Tuning a minibinder for the putative phosphoesterase BPUM_1117

The target, BPUM_1117 from Bacillus pumilus: MKYGVVLFPSKKLQDIANSYRKRYDPNYALIPPHLTLRTPFELTDLEAAEVVSTLREYAKNASPITLRIKKFSSFAPVNNVIYMKVEPNEEIMALNERLYADPLEGTPEYAFVPHVTVAQKLSDDEHSDVLGTLKLRKIDHEETVDRFHLLYQLENGSWTVYETFILGEEG

The starting binder, 65 residues long: NLTAAERVRDAYLERKIRKLIAKQRASGSKGGEEKLERLQELLKQLPDSKRLRKLAQKFVYHPSI

Predicted complex (target, then binder):
Amino acid sequence: MKYGVVLFPSKKLQDIANSYRKRYDPNYALIPPHLTLRTPFELTDLEAAEVVSTLREYAKNASPITLRIKKFSSFAPVNNVIYMKVEPNEEIMALNERLYADPLEGTPEYAFVPHVTVAQKLSDDEHSDVLGTLKLRKIDHEETVDRFHLLYQLENGSWTVYETFILGEEG
Amino acid sequence: NLTAAERVRDAYLERKIRKLIAKQRASGSKGGEEKLERLQELLKQLPDSKRLRKLAQKFVYHPSI
Repeated sequence: MKYGVVLFPSKKLQDIANSYRKRYDPNYALIPPHLTLRTPFELTDLEAAEVVSTLREYAKNASPITLRIKKFSSFAPVNNVIYMKVEPNEEIMALNERLYADPLEGTPEYAFVPHVTVAQKLSDDEHSDVLGTLKLRKIDHEETVDRFHLLYQLENGSWTVYETFILGEEG
Repeated sequence: NLTAAERVRDAYLERKIRKLIAKQRASGSKGGEEKLERLQELLKQLPDSKRLRKLAQKFVYHPSI
């Protein structure tokens, strides 16, 4: 079964992202606005149980994550993808790195550039128009996220929460 | 239709892009934004190279999430 690890930003940030994603992101109906912490990987049911146990223990000792967003950016010319750029910090980078260690050992295939996608699969003309509009938009937002999620993909391509992990001490 | 000079430039840039990808795999999550900026700079020199863009896409973005 295919799994991935994400966090979901606040409703405020999700509403901003969805105001563009509804028209400009073909994945709008498949997954909510999110920051990907680890790209997809395969697990058996037994492996998934071990992963859940390990990540729950890690989460108890980890700190909540600050999302700081000051601009929209683009992966062009690599890819016509426009996103809210999330500033790297110790907490988010440590979590990303942890997700590629035991028991989920893996080699990252993609550079980790923390972001929340607002538009993708754009033609060059769409990309120019949407990016031109978004470059004029001021955004200066900070929030704290206290959890992340292991998702799995259904046969129809949609992503569903398998497990939620709360960051910080649990009483 | 590439000229001979454009083919030499493309080969050089492809080698540099492959080195950036290999460096990403060796360094884990470190320096992703800096590597992206360098990758963007290299690709701006070759705006019409669909093959190199597709290779580079595996560097920065997974299409499903």

The site centers on two target loops, Phe75 to Asn79 and Glu109 to Val113, which offer both hydrophobic side chains and exposed backbone. To one side lies a target helix carrying Met93, Asn96 and Glu97. To the other is a pocket around the target's His34, Thr36 and Pro40. The binder has three helices and a C-terminal tail that reaches toward this pocket.

All structures and binding effects here are a prediction model's presumably reasonable guesses, not measurements. Each variant is built on and compared with the parent sequence, the best design so far, which stays in place unless a variant beats it.

The modeled complex suggests that R25N/G32M/R53A/V60Q greatly loosens binding. No reliable pose emerges, so only the old contacts offer clues. The binder's Arg25 rested on target Thr107, its Arg53 hydrogen-bonded to the backbone of target Pro77, and its Val60 covered target Phe75 and Val78. Polar glutamine may suit that greasy patch poorly, and methionine may crowd position 32, but neither is isolated.

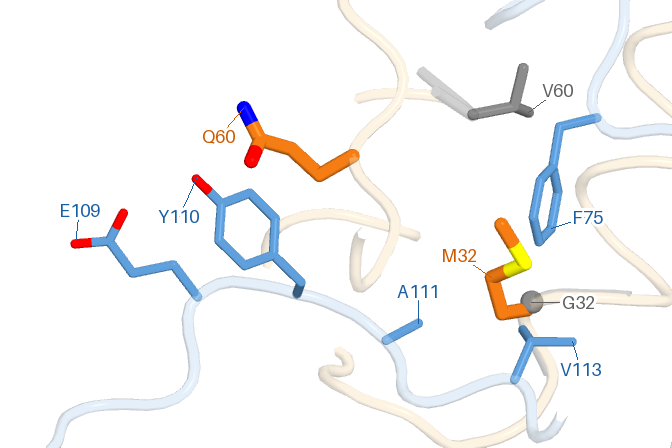
V60Q and G32M near target Phe75, Ala111 and Val113, with the old binder laid onto the new pose (old side chains gray, new ones orange, target residues blue). Throughout, dashed lines are the polar contacts of just the one model drawn; the text follows the consensus of the predictions, so the two can differ.

If K58Q/Y61P/P63N is tested, it should come out far behind the parent sequence. The binder's Tyr61 lay against target Phe75, Val81 and His115 and hydrogen-bonded to Thr117 and Gln120. Proline has neither that reach nor a hydroxyl, though without a trustworthy pose the cause stays open.

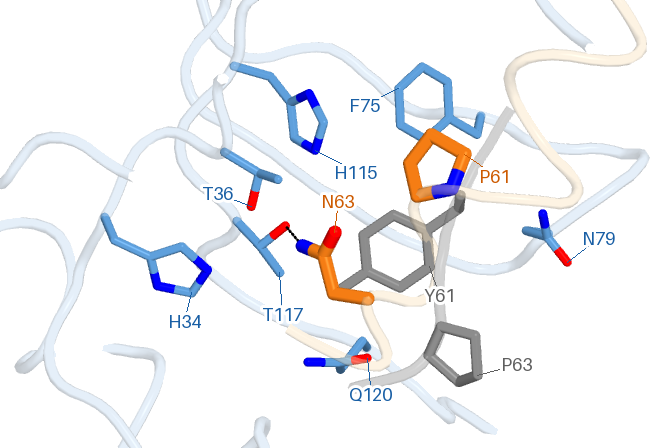
Y61P and P63N near target Phe75, His115, Thr117 and Gln120.

After K44R/Y61P/P63N, the predicted affinity is probably lower. Pro61 touches target Phe75 and Tyr110 and makes a backbone hydrogen bond to Asn79, while the binder's Arg44 and Asn63 only graze the surface. Binder His62 also leaves target Thr39 and Pro40, so the tail may give up more than it gains.

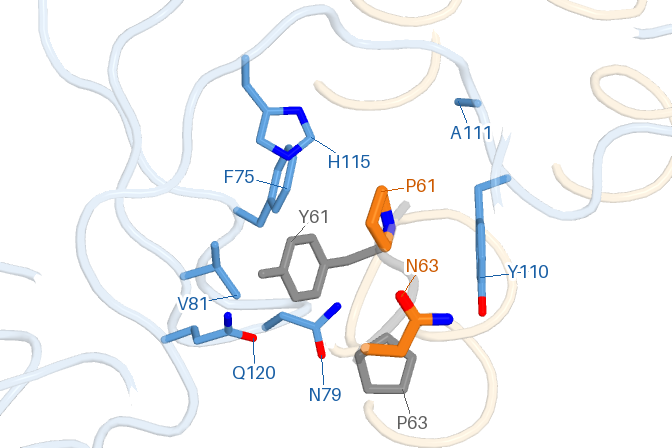
Y61P and P63N beside target Phe75, Asn79 and Tyr110.

The A56G/Y61P variant is expected to lose a great deal of affinity, and it cannot be placed with confidence. Binder Ala56 only brushed target Val78, but glycine tends to destabilize helices, so a floppier third helix may compound the removal of the tyrosine's contacts.

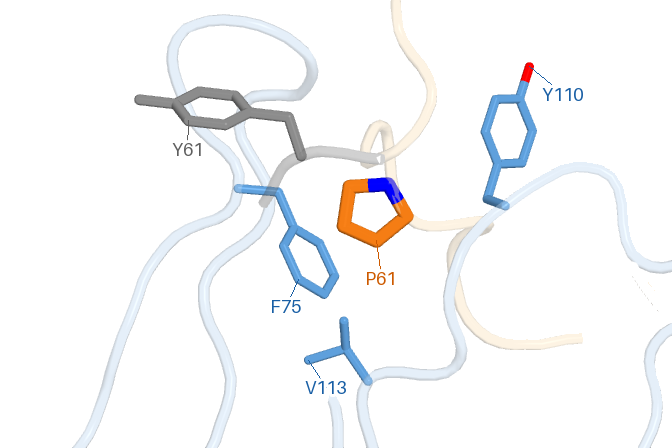
Y61P near target Phe75, Tyr110 and Val113, with the old binder laid onto the new pose.

The computed binding outcome for E33W/Y61M is a loss. Trp33 spreads over target Tyr83, Lys85, Pro88 and their neighbors, but cannot keep glutamate's salt bridge to Lys85. Met61 retains target Phe75 and Val81 without tyrosine's hydrogen bonds, and the binder's Arg53 and Gln57 release the target backbone. Extra nonpolar contact apparently does not repay these polar losses.

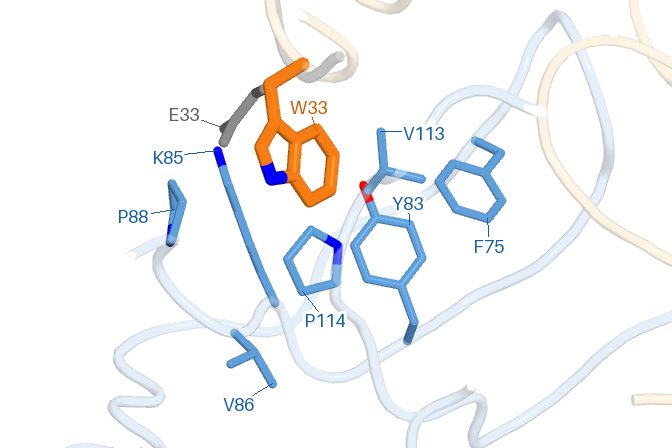
E33W among target Phe75, Tyr83, Lys85 and Pro88.

The modeled complex suggests that A4P/D10E/K58Q/Y61P tightens binding, making this the new parent sequence. Pro61 settles on target Tyr110, binder Gln57 gains a hydrogen bond to target Asn79, and binder Leu43 meets target Pro77. Gln58 stays peripheral, and Pro4 and Glu10 make no lasting target contact. Since Y61P fared poorly in other company, the first-helix mutations may help indirectly, but the contacts do not show how.

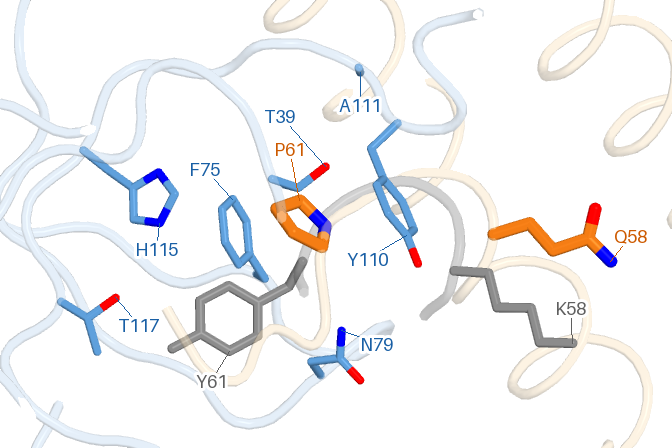
Y61P and K58Q near target Phe75, Asn79 and Tyr110.

If Q40F/R53L/P61V/I65W is tested, it should fall behind the parent sequence. Trp65 fills more of the pocket, Val61 moves from target Tyr110 to Phe75, and the whole pose shifts. Phe40 and Leu53 still touch target Pro77, but their side chains cannot replace the hydrogen bonds to the backbone of target Ser74, Ala76 and Pro77, a plausible cost.

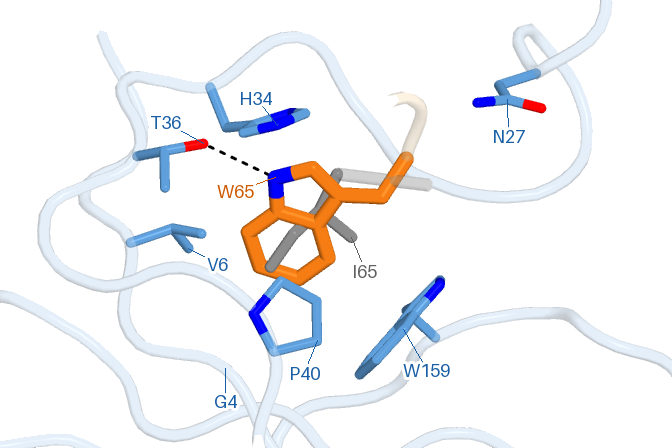
I65W among target Val6, His34, Thr36, Pro40 and Trp159.

After S29V/Q57L, the modeled affinity is lower. Val29 stays against target Glu97 but lacks serine's hydrogen bond to Asn96. Leu57 stays against target Val78 and Asn79 but bonds to neither. Both mutations keep contact while removing a polar group, which suggests that at least some of those bonds matter.

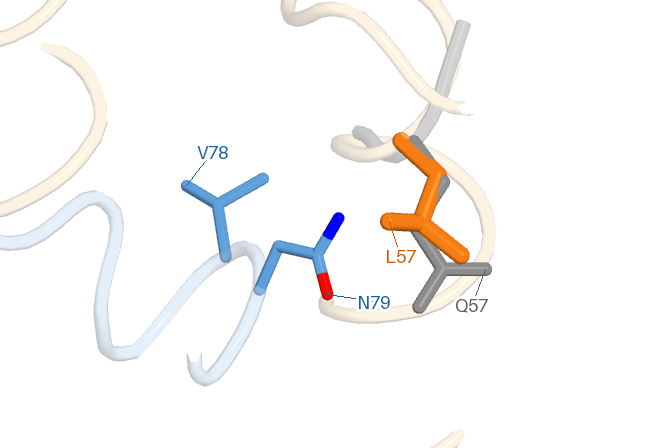
Q57L beside target Val78 and Asn79.

The K44R/P63N variant is predicted to gain affinity, and both mutations carry forward. Arg44 lies more fully against target Pro77 than lysine did, and Asn63 hydrogen-bonds to target Lys121, which a proline side chain cannot do. The same pair appeared earlier in a probable loss, so the surrounding sequence seems to matter.

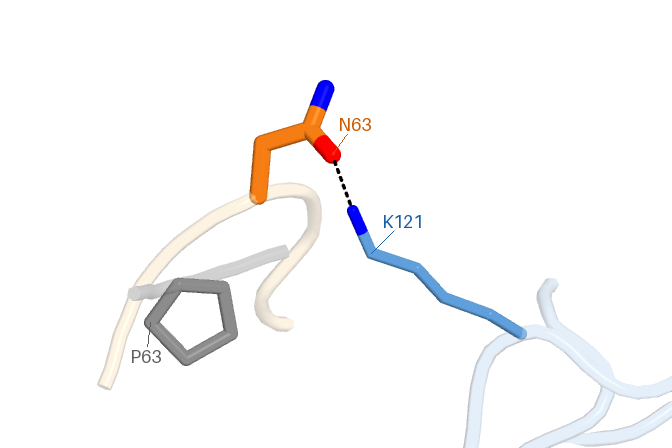
P63N beside target Lys121.

The predicted outcome for L39I/H62P/I65Q is a slight gain, enough to replace the parent sequence. Pro62 rests on target Tyr110 and, following Pro61, may stiffen the tail. Elsewhere, binder Ser29 picks up a hydrogen bond to the backbone of target Met93. Possibly offsetting this, Ile39 eases off target Val78, Gln65 only skims the pocket, and binder Asn63 loses its bond to target Lys121.

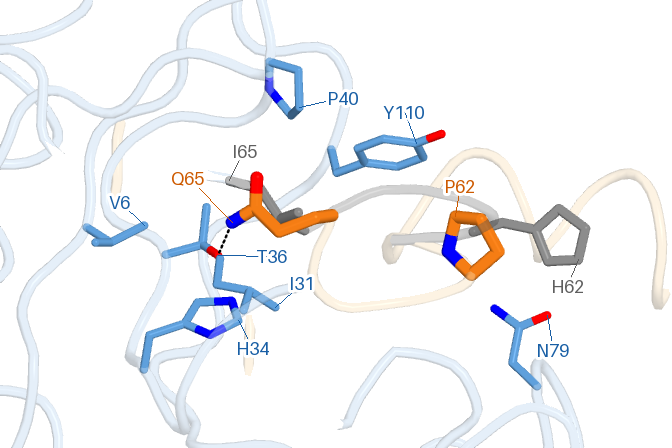
I65Q and H62P with target His34, Thr36, Pro40 and Tyr110.

The modeled complex suggests that S29K/P61Y loosens binding. Lys29 touches target Glu97 but forms no salt bridge, and serine's hydrogen bonds to that helix vanish. The restored Tyr61 lands on target Thr39, Pro40 and Tyr110, away from its original seat, while binder Val60 loses target Val78. Restoring a residue need not restore its contacts.

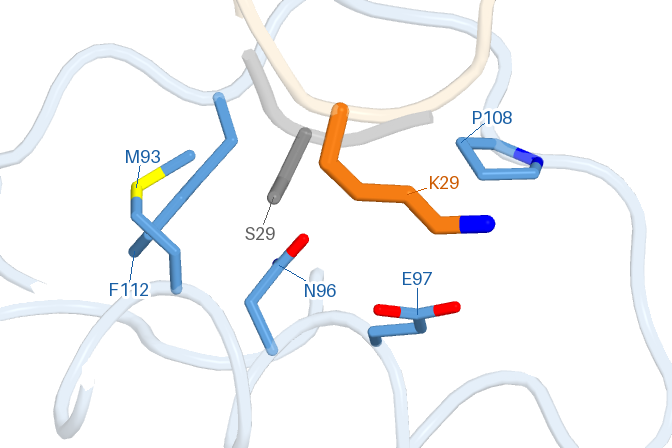
S29K near target Met93, Asn96 and Glu97.

If S29T/V60I/N63A is tested, it should come out level with the parent sequence, which is kept. Thr29 still has a hydroxyl, now bonded to target Asn96. Ile60 covers target Phe75 and Val78 as valine did, and Ala63 sits against target Gln120 and Lys121. The chemistry at binder positions 29 and 60 is largely preserved, which may explain the tie.

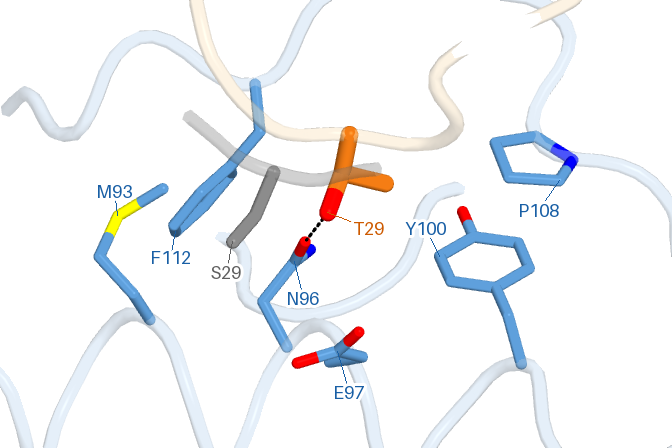
S29T near target Asn96, Tyr100 and Pro108.

After N1S/K16R/S29T, the computed affinity is lower. Thr29 again trades serine's hydrogen bonds for a bond to target Asn96, and binder Gln57 loses its bond to target Asn79, although binder Arg53 gains a salt bridge to target Asp124. Ser1 and Arg16 have no stable target contact and threonine was just tolerated, so the contacts give no clear explanation.

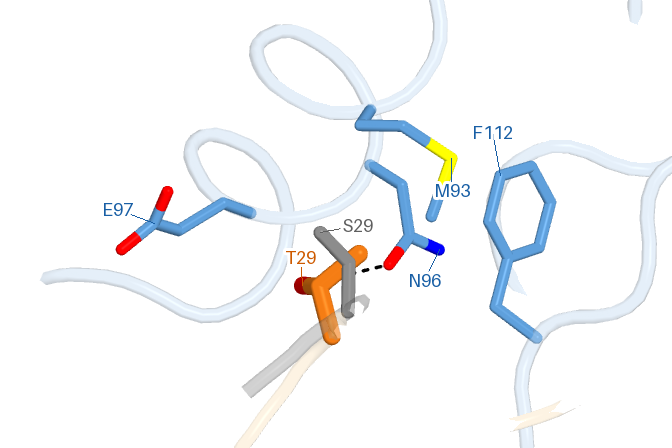
S29T with target Met93, Asn96, Glu97 and Phe112.

The G32A/L46M/Q65I variant is expected to keep the affinity of the parent sequence and is not adopted. Ile65 returns to the pocket, meeting target Val6, Ile31 and Trp159, while binder Ser29 loses target Met93. Ala32 remains marginal and Met46 has no steady partner on the target. The changes may cancel, or filling the pocket may be worth little.

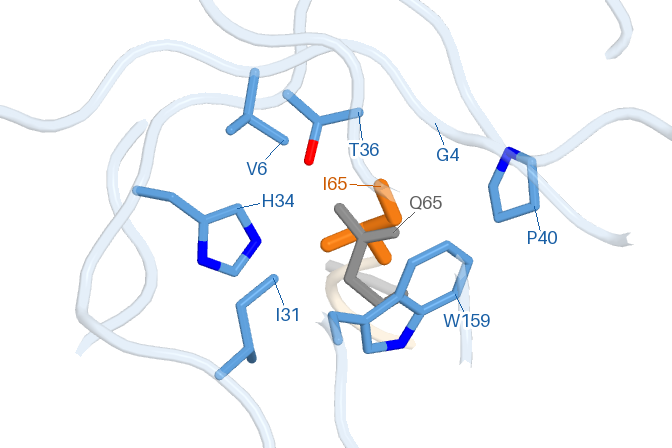
Q65I among target Val6, Ile31, Pro40 and Trp159.

The modeled binding outcome for S29T/N63D/Q65F is a wash. Asp63 forms a salt bridge with target Lys121, and Phe65 lines the pocket from target Val6 to Trp159. Both look chemically apt, but Thr29 makes none of serine's hydrogen bonds here, which may offset any benefit.

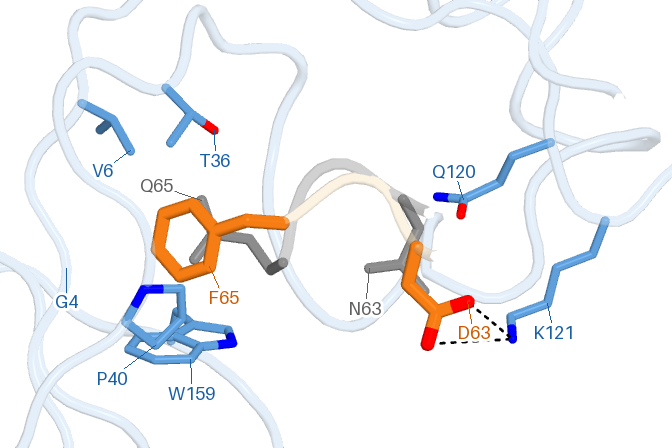
Q65F and N63D with target Val6, Pro40, Lys121 and Trp159.

The modeled complex suggests that K30F/Q40F/Q57P sharply weakens binding, leaving no dependable pose. Binder Lys30 hardly met the target, but the two glutamines hydrogen-bonded along the target's Ser74 to Asn79 stretch. Neither replacement side chain can do that, and proline may also distort the third helix.

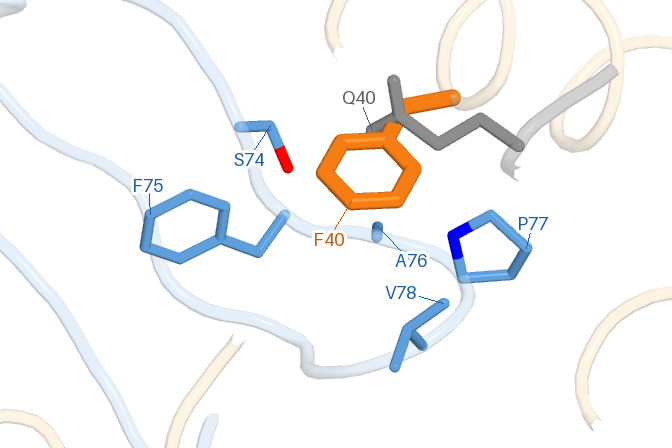
Q40F beside target Ser74 through Val78.

If L43W/A56L/Q58N/S64T is tested, it should trail the parent sequence. Thr64 adds hydrogen bonds to target Asn27, Thr117 and Gln120, and Asn58 stays peripheral. However, Trp43 keeps target Pro77 without Val78, and binder Ser29 slides from target Met93 toward Phe112. Leu56 still meets target Val78, but the added bulk at binder positions 43 and 56 may disturb how the helices sit.

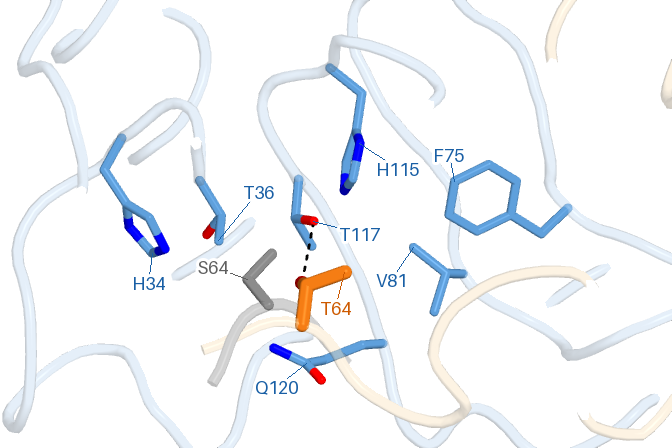
S64T near target His115, Thr117 and Gln120.

After S29T/G32V/N63Y, the predicted affinity is about the same. Thr29 hydrogen-bonds to target Glu97, Val32 reaches target Ala111, and Tyr63 lies along target Gln120 and Lys121. In what looks like an even exchange, binder Gln24 leaves target Ala111 and binder Gln57 loses its bond to target Asn79.

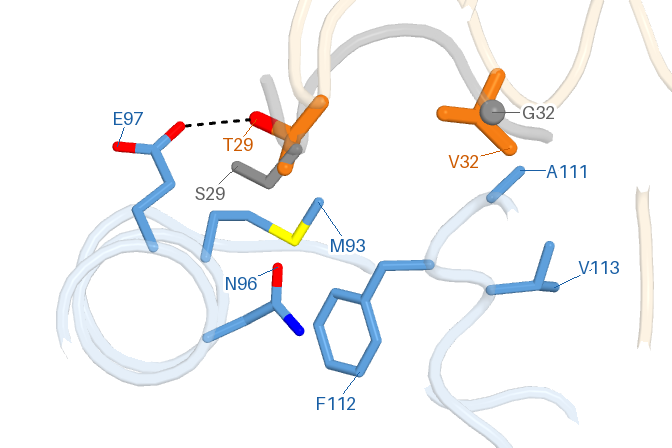
S29T and G32V near target Met93, Glu97 and Ala111.

The P62H/Q65R variant is expected to match the affinity of the parent sequence. Arg65 forms a salt bridge with target Glu109 and hydrogen-bonds to target Tyr110, His34 and Thr36. Against that, His62 touches target Tyr110 less than proline did, and binder Ser29 sheds hydrogen bonds to the target helix. Once more, a better-connected tail brings no net advantage.

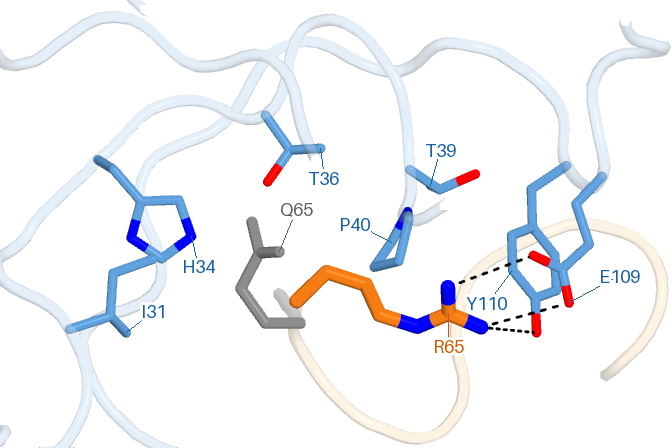
Q65R among target His34, Thr36, Glu109 and Tyr110.

The best design overall carries A4P/D10E/L39I/K44R/K58Q/Y61P/H62P/P63N/I65Q. It has a confidently modeled interface and is predicted to bind far better than the start.

Its sequence: NLTPAERVREAYLERKIRKLIAKQRASGSKGGEEKLERIQELLRQLPDSKRLRKLAQQFVPPNSQ

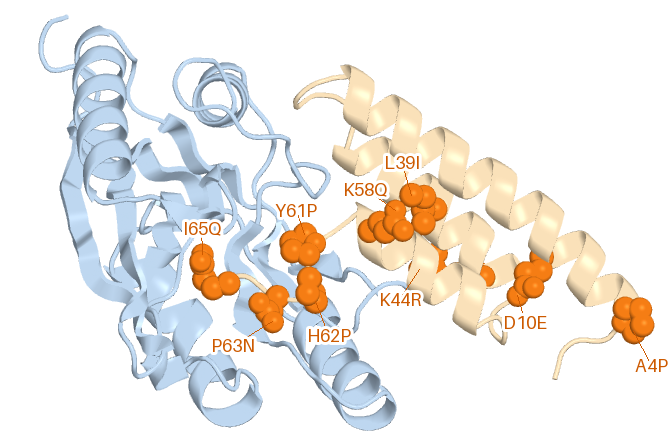
The final complex, with the target pale blue, the binder pale orange and side chains that differ from the start as orange spheres.

The predictions favor, above all, a binder that holds the target's Ser74 to Asn79 stretch with both polar and nonpolar groups. The binder's Gln40, Arg53 and Gln57 donate hydrogen bonds to its backbone, while modest hydrophobic side chains at binder positions 36, 43, 56 and 60 cover target Phe75, Pro77 and Val78. Every variant that replaces one of those donors falls behind, though always alongside other mutations. On the flank, the favored pattern is glutamate at binder position 33 facing target Lys85, and a small hydroxyl residue at binder position 29 facing the target helix, either serine or, in most combinations, threonine.

Near the tail, the models favor binder Phe59 pairing backbones with target Ala111, and prolines at binder positions 61 and 62 against target Tyr110, although Pro61 depends on the rest of the sequence. Binder positions 63 and 65 accept varied chemistry, with no clear reward for extra contacts. The changes to avoid, as far as these combined mutations show, are hydrophobic replacements for the polar anchors, extra bulk at binder positions 43 and 56, and glycine or proline within the third helix.